# A two-helix minibinder for Meloidogyne BLOC-1-related complex subunit 7

The surface covered by the binder was a long, helical and largely hydrophobic stripe on BLOC-1-related complex subunit 7 from Meloidogyne. Leucine, isoleucine, alanine and methionine side chains lay along it, interspersed with glutamines and charged residues. The target sequence used here may represent just one domain of the protein.

Target sequence: MAAINRELQGHSKQLSERLSESLYILDHDPSMALYRIQEHINKVAPKLVIRRQNMFQLNNQIQGACFDLDNAIKTIEQMKRAQSSLERVKSIMEENNN

Starting binder: SLEEEARYIIGIAEKLKRGFRRIIRRYTEIANSPASTPAQKAIARAIVRRAREGLREATEIARRLLDFLDSL

Structure prediction before any mutation:
């Protein structure tokens, strides 16, 4: 009888504590706020990180391509001048042989 | 010698052609990718257009220098 009464009192105390916790949560709801924040982070953070990395990588590739194109265009202009010089030298050599 | 100089420039032109073809391929993929934003697609298409112009010019330089070599 005494052991059963201590067990019933322990069970009743646990229920009272759980009810008090429920009422406190209703007033402040910190577990719901944490749940919503954690759920939002879990759903959004991987997509945001992947999207940011993809955008950063694509922007870096675009900047590199612009730099490479500018250098290639400068090289093409130098090659056009060299081609014209070669043709001029050949013409001079042909005139001297005639 | 004029032949050595012409062949050197042809070699550079062929390297540029390969570079422009790589840019065209890569940026055509970016322009068609669902991962690209509309702004990135537009820039990628502009890069492809400019690289195609460079490819045409490098090809013409190589062709003219090959004709020059044949004329020696």
């Amino acid at each position: 009888m005494a052991a059963i009464n201590r067990e019933l009192q322990g069970h009743s105390k646990q229920l009272s504590e759980r009810l008090s916790e429920s009422l406190y949560i209703l007033d402040h709801d910190p577990s719901m706020a944490l749940y919503r924040i954690q759920e939002h982070i879990n759903k959004v953070a991987p997509k945001l990180v992947i999207r940011r990395q993809n955008m950063f990588q694509l922007n870096n590739q675009i900047q590199g391509a612009c730099f490479d194109l500018d250098n290639a265009i400068k090289t093409i202009e130098q090659m056009k001048r060299a081609q014209s010089s070669l043709e001029r030298v050949k013409s001079i050599m042909e005139e001297n042989n005639n | 010698s004029l032949e050595e100089e012409a062949r050197y420039i042809i070699g550079i032109a062929e390297k540029l052609k390969r570079g422009f073809r790589r840019i065209i391929r890569r940026y055509t993929e970016i322009a068609n990718s669902p991962a690209s934003t509309p702004a990135q697609k537009a820039i990628a298409r502009a890069i492809v257009r400019r690289a195609r112009e460079g490819l045409r010019e490098a090809t013409e330089i190589a062709r003219r220098l090959l004709d020059f070599l044949d004329s020696l």

The 72-residue binder laid two helices along this stripe. At one end, its Y27, I30, Q40, I43 and I47 gathered around target L58, Q61, I62 and A65. In the middle, binder I9, I12, L16, F20, I23, R50, E57 and I61 covered the stretch from target L69 to K80. At the other end, residues near the binder's termini, including L2, E5 and F68, met target L86 through K90.

All structures and outcomes were computed rather than measured, with each change judged by how a structure prediction model scored the interface. Each mutant was built from and compared with the best design so far, called the reference, which was initially the starting binder.

## 1. Q40W and I43V

Changing Q40 to tryptophan and I43 to valine, both on the second helix, was predicted to leave binding about the same. W40 kept the contact with target L58 and also reached M55, while the smaller V43 still touched target I62. Binder Y27, however, lost its packing against I62. The gain and loss may have offset each other, and neither change was retained.

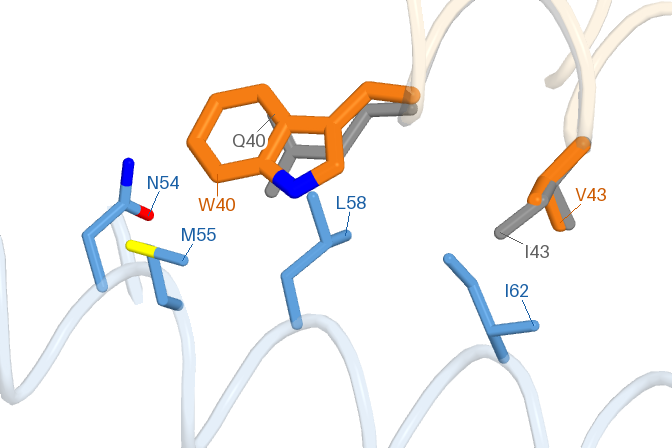
Q40W and I43V near target M55, L58 and I62, with old side chains in gray, new ones in orange and target residues in blue. Here and below, any dashes link polar atoms that lie close in one sampled model; some don't hold up in repeat predictions, and the text doesn't count them.

## 2. Q40M and R50F

The mutant combining Q40M and R50F was inferior by the score. In the reference, Q40 lay against target L58 and R50 against target L69, but the mutant could not be placed reliably. Both replacements were hydrophobic, so matching a leucine with a nonpolar partner was evidently not enough. Either change could have been responsible.

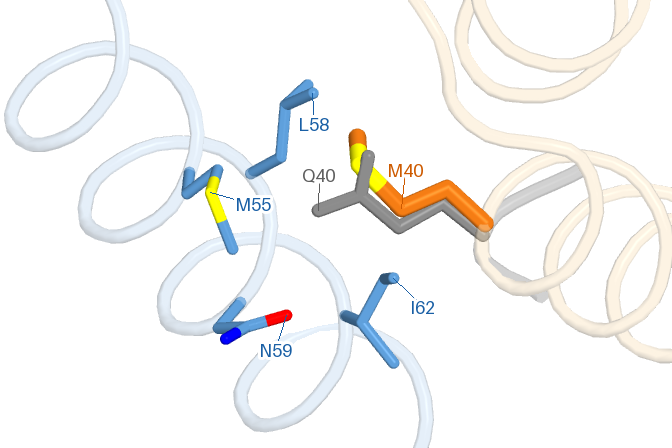
Q40M laid onto the reference pose, near target M55, L58, N59 and I62.

## 3. I47F

I47F, on the second helix, was expected to reduce affinity. The isoleucine had nestled among target I62, A65 and L69, whereas the phenylalanine mutant yielded no trustworthy arrangement. A rigid aromatic ring may have fitted poorly into a space suited to a compact, branched side chain.

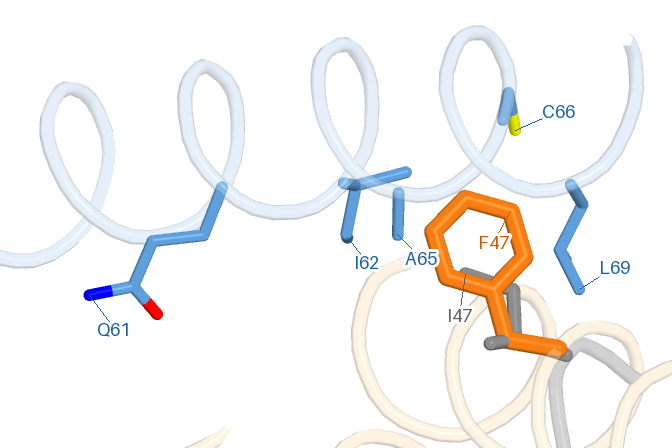
I47F superimposed on the reference pose, with target Q61, I62, A65, C66 and L69.

## 4. I43Q

Replacing I43 with glutamine was predicted to boost binding greatly. Q43 packed against target I62 just as the isoleucine had, and on the first helix, binder R26 gained a hydrogen bond to target Q61. Glutamine can lean its methylene groups on a hydrophobic neighbor while leaving its amide in water, which may suit this position. The new hydrogen bond could also have helped, although the contacts did not fully explain so large a gain. This mutant became the reference.

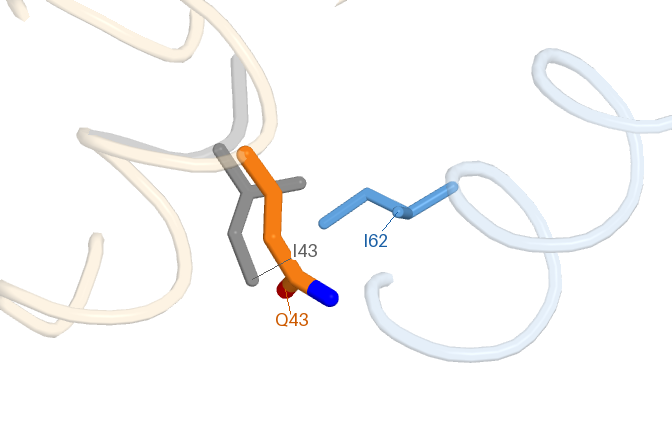
I43Q beside target I62.

## 5. E5Q

E5Q, near the start of the first helix, proved far inferior by the score. E5 had rested against target L86, and with glutamine the complex had no dependable pose. Because the two side chains are similar in size, the lost charge was the likelier cause. A negative charge can stabilize the beginning of a helix, but the contact with L86 alone offered no explanation.

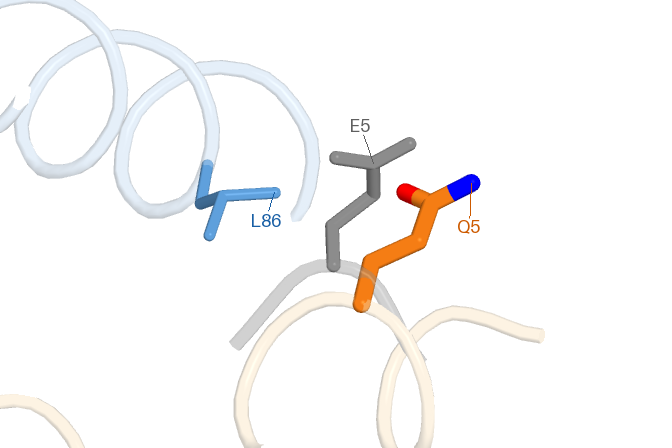
E5Q laid onto the reference pose, next to target L86.

## 6. F20L

Shrinking F20 to leucine was predicted to diminish binding. From the first helix, the phenylalanine had spanned target L69, A72 and I76; the leucine only grazed the first two. Nearby packing rearranged, with binder L16 moving from target M79 to I76 and binder A13 settling against M79. The reference's salt bridge between binder R64 and target E87 also disappeared. The broad ring seemed to cover this shallow hydrophobic patch in a way leucine could not.

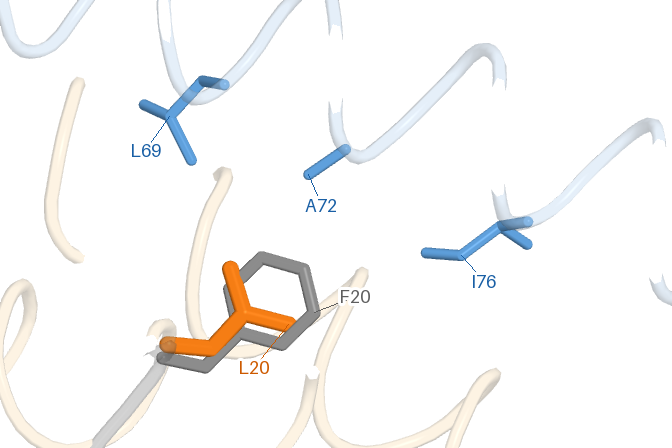
F20L facing target L69, A72 and I76.

## 7. E57Y

With E57Y on the second helix, affinity was expected to fall sharply. The glutamate had packed against target I76 and formed a salt bridge with target K80, while the tyrosine mutant could not be positioned with confidence. Tyrosine offers hydrophobic surface but no negative charge, so losing the pairing with K80 was a plausible cause.

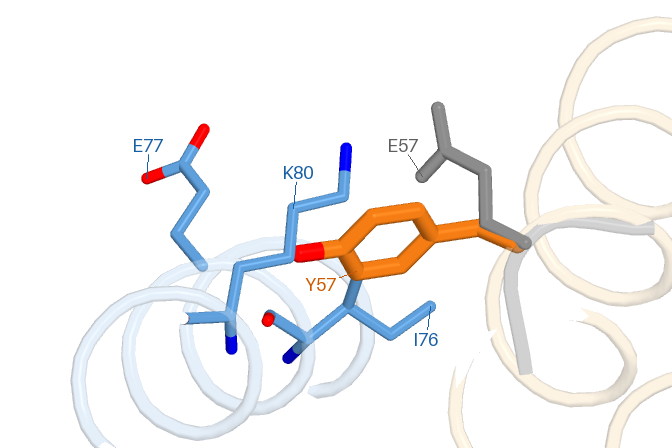
E57Y superimposed on the reference pose, near target I76, E77 and K80.

## 8. A6I

The A6I mutant was predicted to bind much more weakly. A6, on the first helix, had only brushed target L86. In the mutant the binder shifted, leaving I6 in faint contact with target S12. Binder L2 lost target V89 and K90, and binder E5 lost L86. The alanine's value probably lay in its small size, which let its neighbors approach the target.

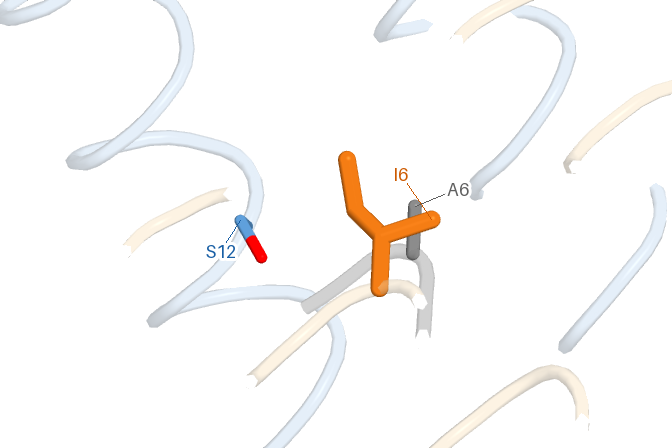
A6I near target S12, with the old binder laid onto the new pose.

## 9. E57V

Putting valine at position 57 gave a mutant that was markedly inferior by the score. The pose shifted, and V57 made no lasting contact in place of the glutamate's interactions with target I76 and K80. A small side chain had thus fared as poorly as the large tyrosine, suggesting that the missing carboxylate mattered more than bulk.

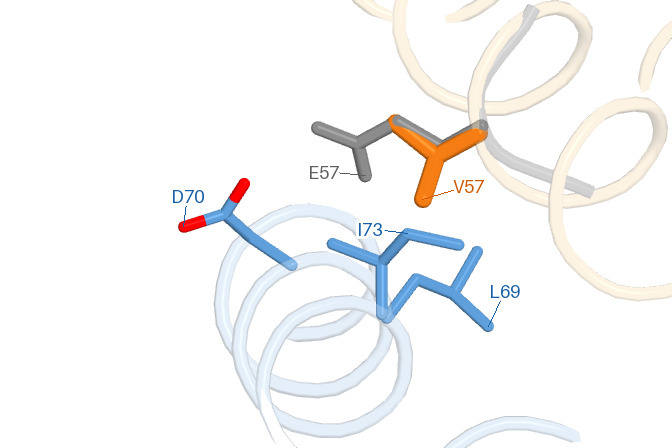
E57V in the new pose with the old binder overlaid, shown with target L69, D70 and I73.

## 10. L2R and Y27A

Together, L2R and Y27A were expected to reduce affinity severely. L2 had packed against target V89 and K90. At the opposite end of the interface, Y27 had covered target I62 and A65 and hydrogen-bonded to the backbone of Q61. No reliable pose emerged for the mutant. Arginine may have been repelled by K90, and alanine lacked both the ring and the hydroxyl, but their separate costs remained unknown.

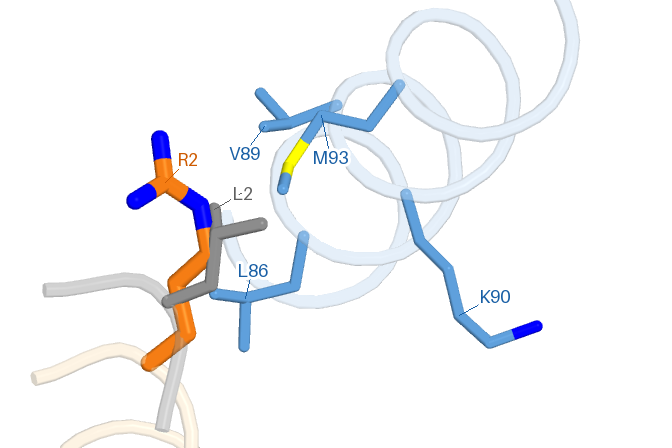
L2R with target L86, V89, K90 and M93.

## 11. R64H

R64H, on the second helix, made little difference to the score. Histidine preserved the packing against target Q83 and replaced the salt bridge to target E87 with a hydrogen bond. A polar partner for E87 therefore appeared sufficient, even without a full positive charge. The reference kept R64.

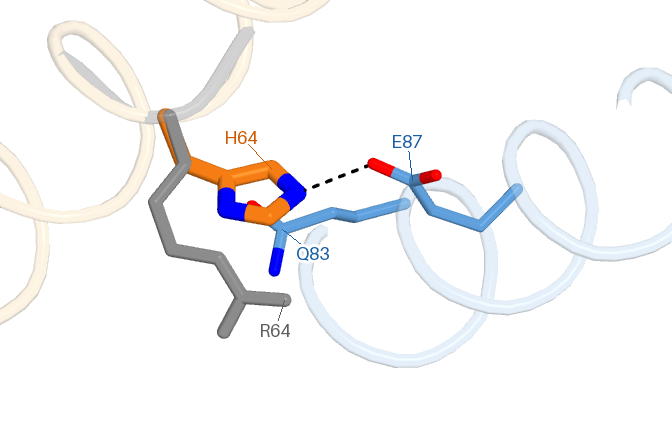
R64H beside target Q83 and E87.

## 12. Y27R and I47L

Combining Y27R with I47L was predicted to diminish binding drastically. R27 held none of the tyrosine's contacts with target Q61, I62 and A65. L47 touched only target L69, where the reference's isoleucine had also reached I62, A65 and C66.

The binder shifted, bringing its L16, F20 and I23 against target F67. Meanwhile, binder R26 lost its hydrogen bond to Q61, and binder I30 and Q40 left target L58. Y27 and I47 may have jointly fixed the binder's alignment, although this mutant could not separate their roles.

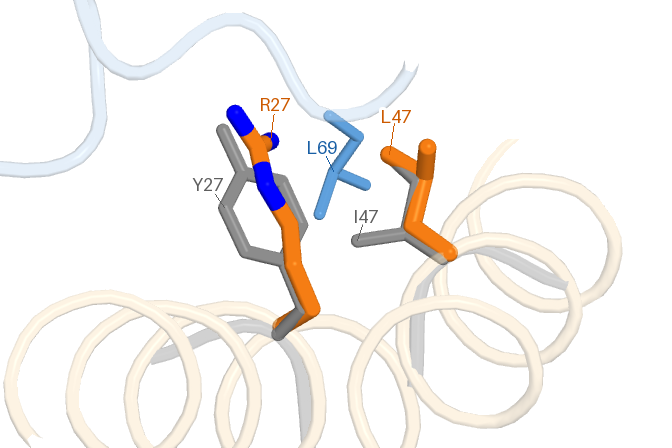
Y27R and I47L near target L69, with the old binder laid onto the new pose.

## 13. A13V

Enlarging A13 to valine on the first helix produced an inferior score. The valine packed against target M79, which the alanine had scarcely reached. In exchange, binder L16 lost M79, binder E5 lost target L86, and the salt bridge from binder R64 to target E87 broke. As at position 6, extra bulk seemed to disturb the seating of other side chains.

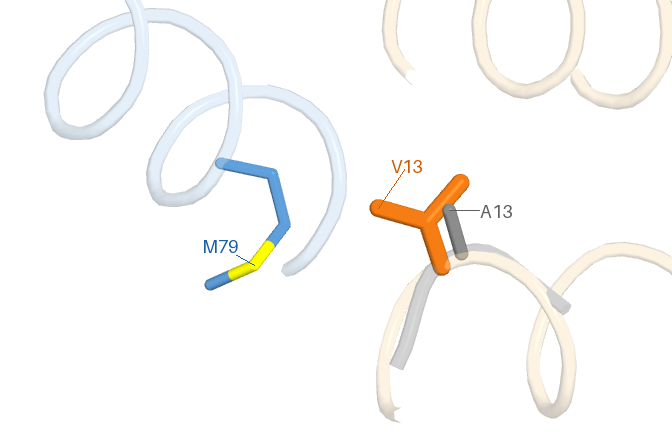
A13V next to target M79.

## 14. E57P and F68W

Affinity was expected to drop when E57P and F68W were introduced together. The binder adopted a different pose, with P57 on target L69 instead of I76 and K80. F68 had covered target L86, E87 and K90, whereas W68 packed against M79 and K80 and hydrogen-bonded to Q83. Both positions had slid toward earlier residues of the target. Proline removed the charge and may have distorted the helix, but the larger ring could also have contributed.

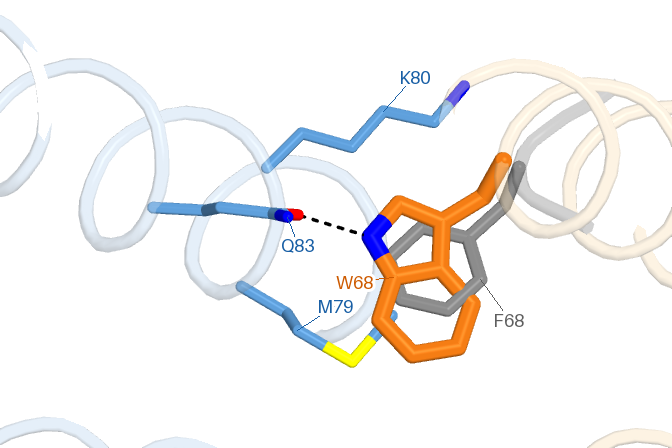
F68W with target M79, K80 and Q83, with the old binder laid onto the new pose.

## 15. R50H and L72M

The pairing of R50H and L72M scored as far inferior to the reference. There, R50 had lain along target L69 and formed a salt bridge with target D70, while the terminal L72 touched target K90. The mutant's placement was too uncertain to interpret. Histidine, being shorter and mostly neutral, would probably struggle to serve both L69 and D70, though an effect of L72M could not be excluded.

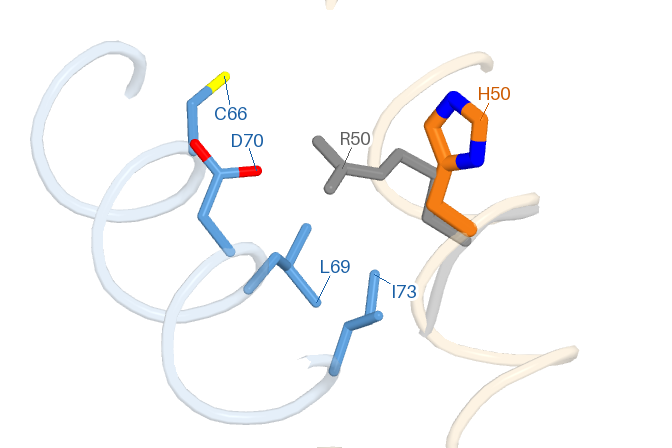
R50H laid onto the reference pose, near target C66, L69, D70 and I73.

## 16. I30F

I30F, late in the first helix, was predicted to weaken binding. The ring kept the contact with target L58 and extended to target I62. However, binder Y27 lost its own contact with I62, and binder R26 lost its hydrogen bond to target Q61. The phenylalanine apparently won its additional packing by crowding useful neighbors.

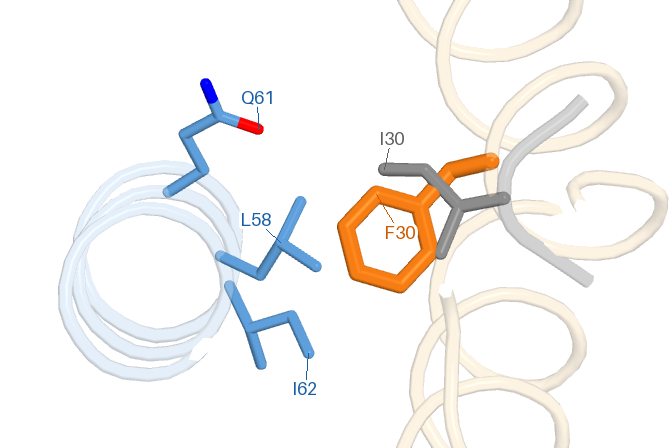
I30F among target L58, Q61 and I62.

## 17. K15V and K17M

Two changes on the first helix, K15V and K17M, were together expected to enhance affinity. Neither lysine had made a consistent contact with the target. V15 lightly touched target A45 and V49, while M17 still had no stable partner. Valine may have suited that nonpolar patch better, or removing two positive charges may have helped an already basic helix. The sparse contacts did not settle which change mattered, and both entered the new reference.

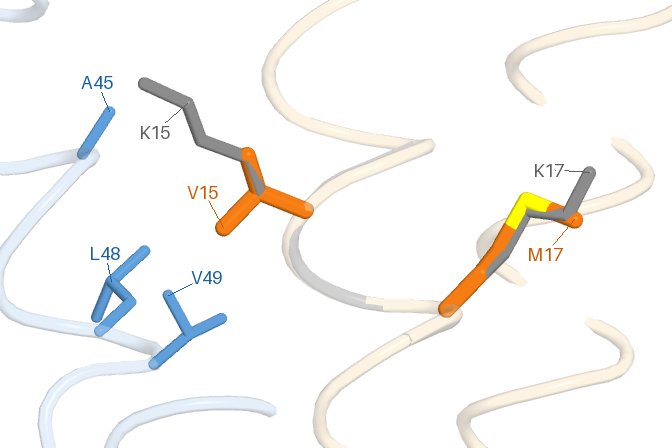
K15V and K17M, shown with target A45, L48 and V49.

## 18. R26K

With R26K, predicted binding was essentially unchanged. Lysine maintained the hydrogen bond to target Q61, suggesting that either long, basic donor could serve at this position on the first helix. The reference kept its arginine.

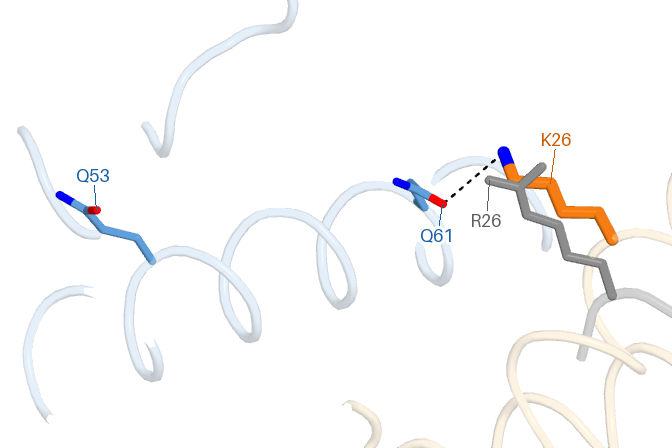
R26K near target Q53 and Q61.

## The resulting design

The best design was mutant 17, which carried I43Q, K15V and K17M. It was far superior to the starting binder by the score, and its interface was predicted with confidence.

Final binder: SLEEEARYIIGIAEVLMRGFRRIIRRYTEIANSPASTPAQKAQARAIVRRAREGLREATEIARRLLDFLDSL

Besides covering the main stripe, its first helix reached an earlier segment of the target. Binder E5, Y8 and I12 touched target L34, Q38 and I41, respectively, and binder R22 hydrogen-bonded to the backbone of target V49.

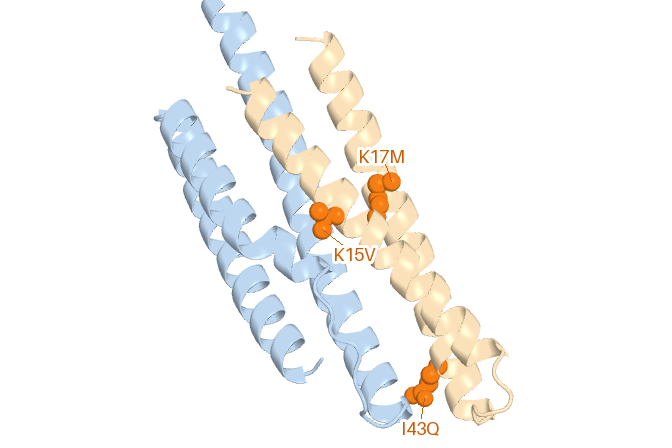
The final complex, with the target in pale blue, the binder in pale orange and side chains differing from the start as orange spheres.

## What the target wants from a binder

The predictions favored closely fitted hydrophobic packing along the stripe. At the binder's position 20, a broad aromatic ring suited target L69, A72 and I76, while compact isoleucines at 30 and 47 suited the surface from L58 to L69. Binder Y27, L2 and F68 also looked worth preserving, although they were changed only in pairs.

Polar residues were favored alongside this packing: glutamine at 43 against target I62, glutamate at 5, and glutamate at 57 opposite target K80. Arginine at 50 complemented target D70, on less direct evidence. Positions 26 and 64 tolerated alternative hydrogen-bond donors for target Q61 and E87, and nonpolar residues at 15 and 17 were favored as a pair.

The predictions argued against enlarging the alanines at 6 and 13, placing phenylalanine at 30 or 47, shrinking F20, and removing the negative charge at 5 or 57. They also disfavored new contacts gained at the expense of neighboring ones, particularly when the binder shifted on the target.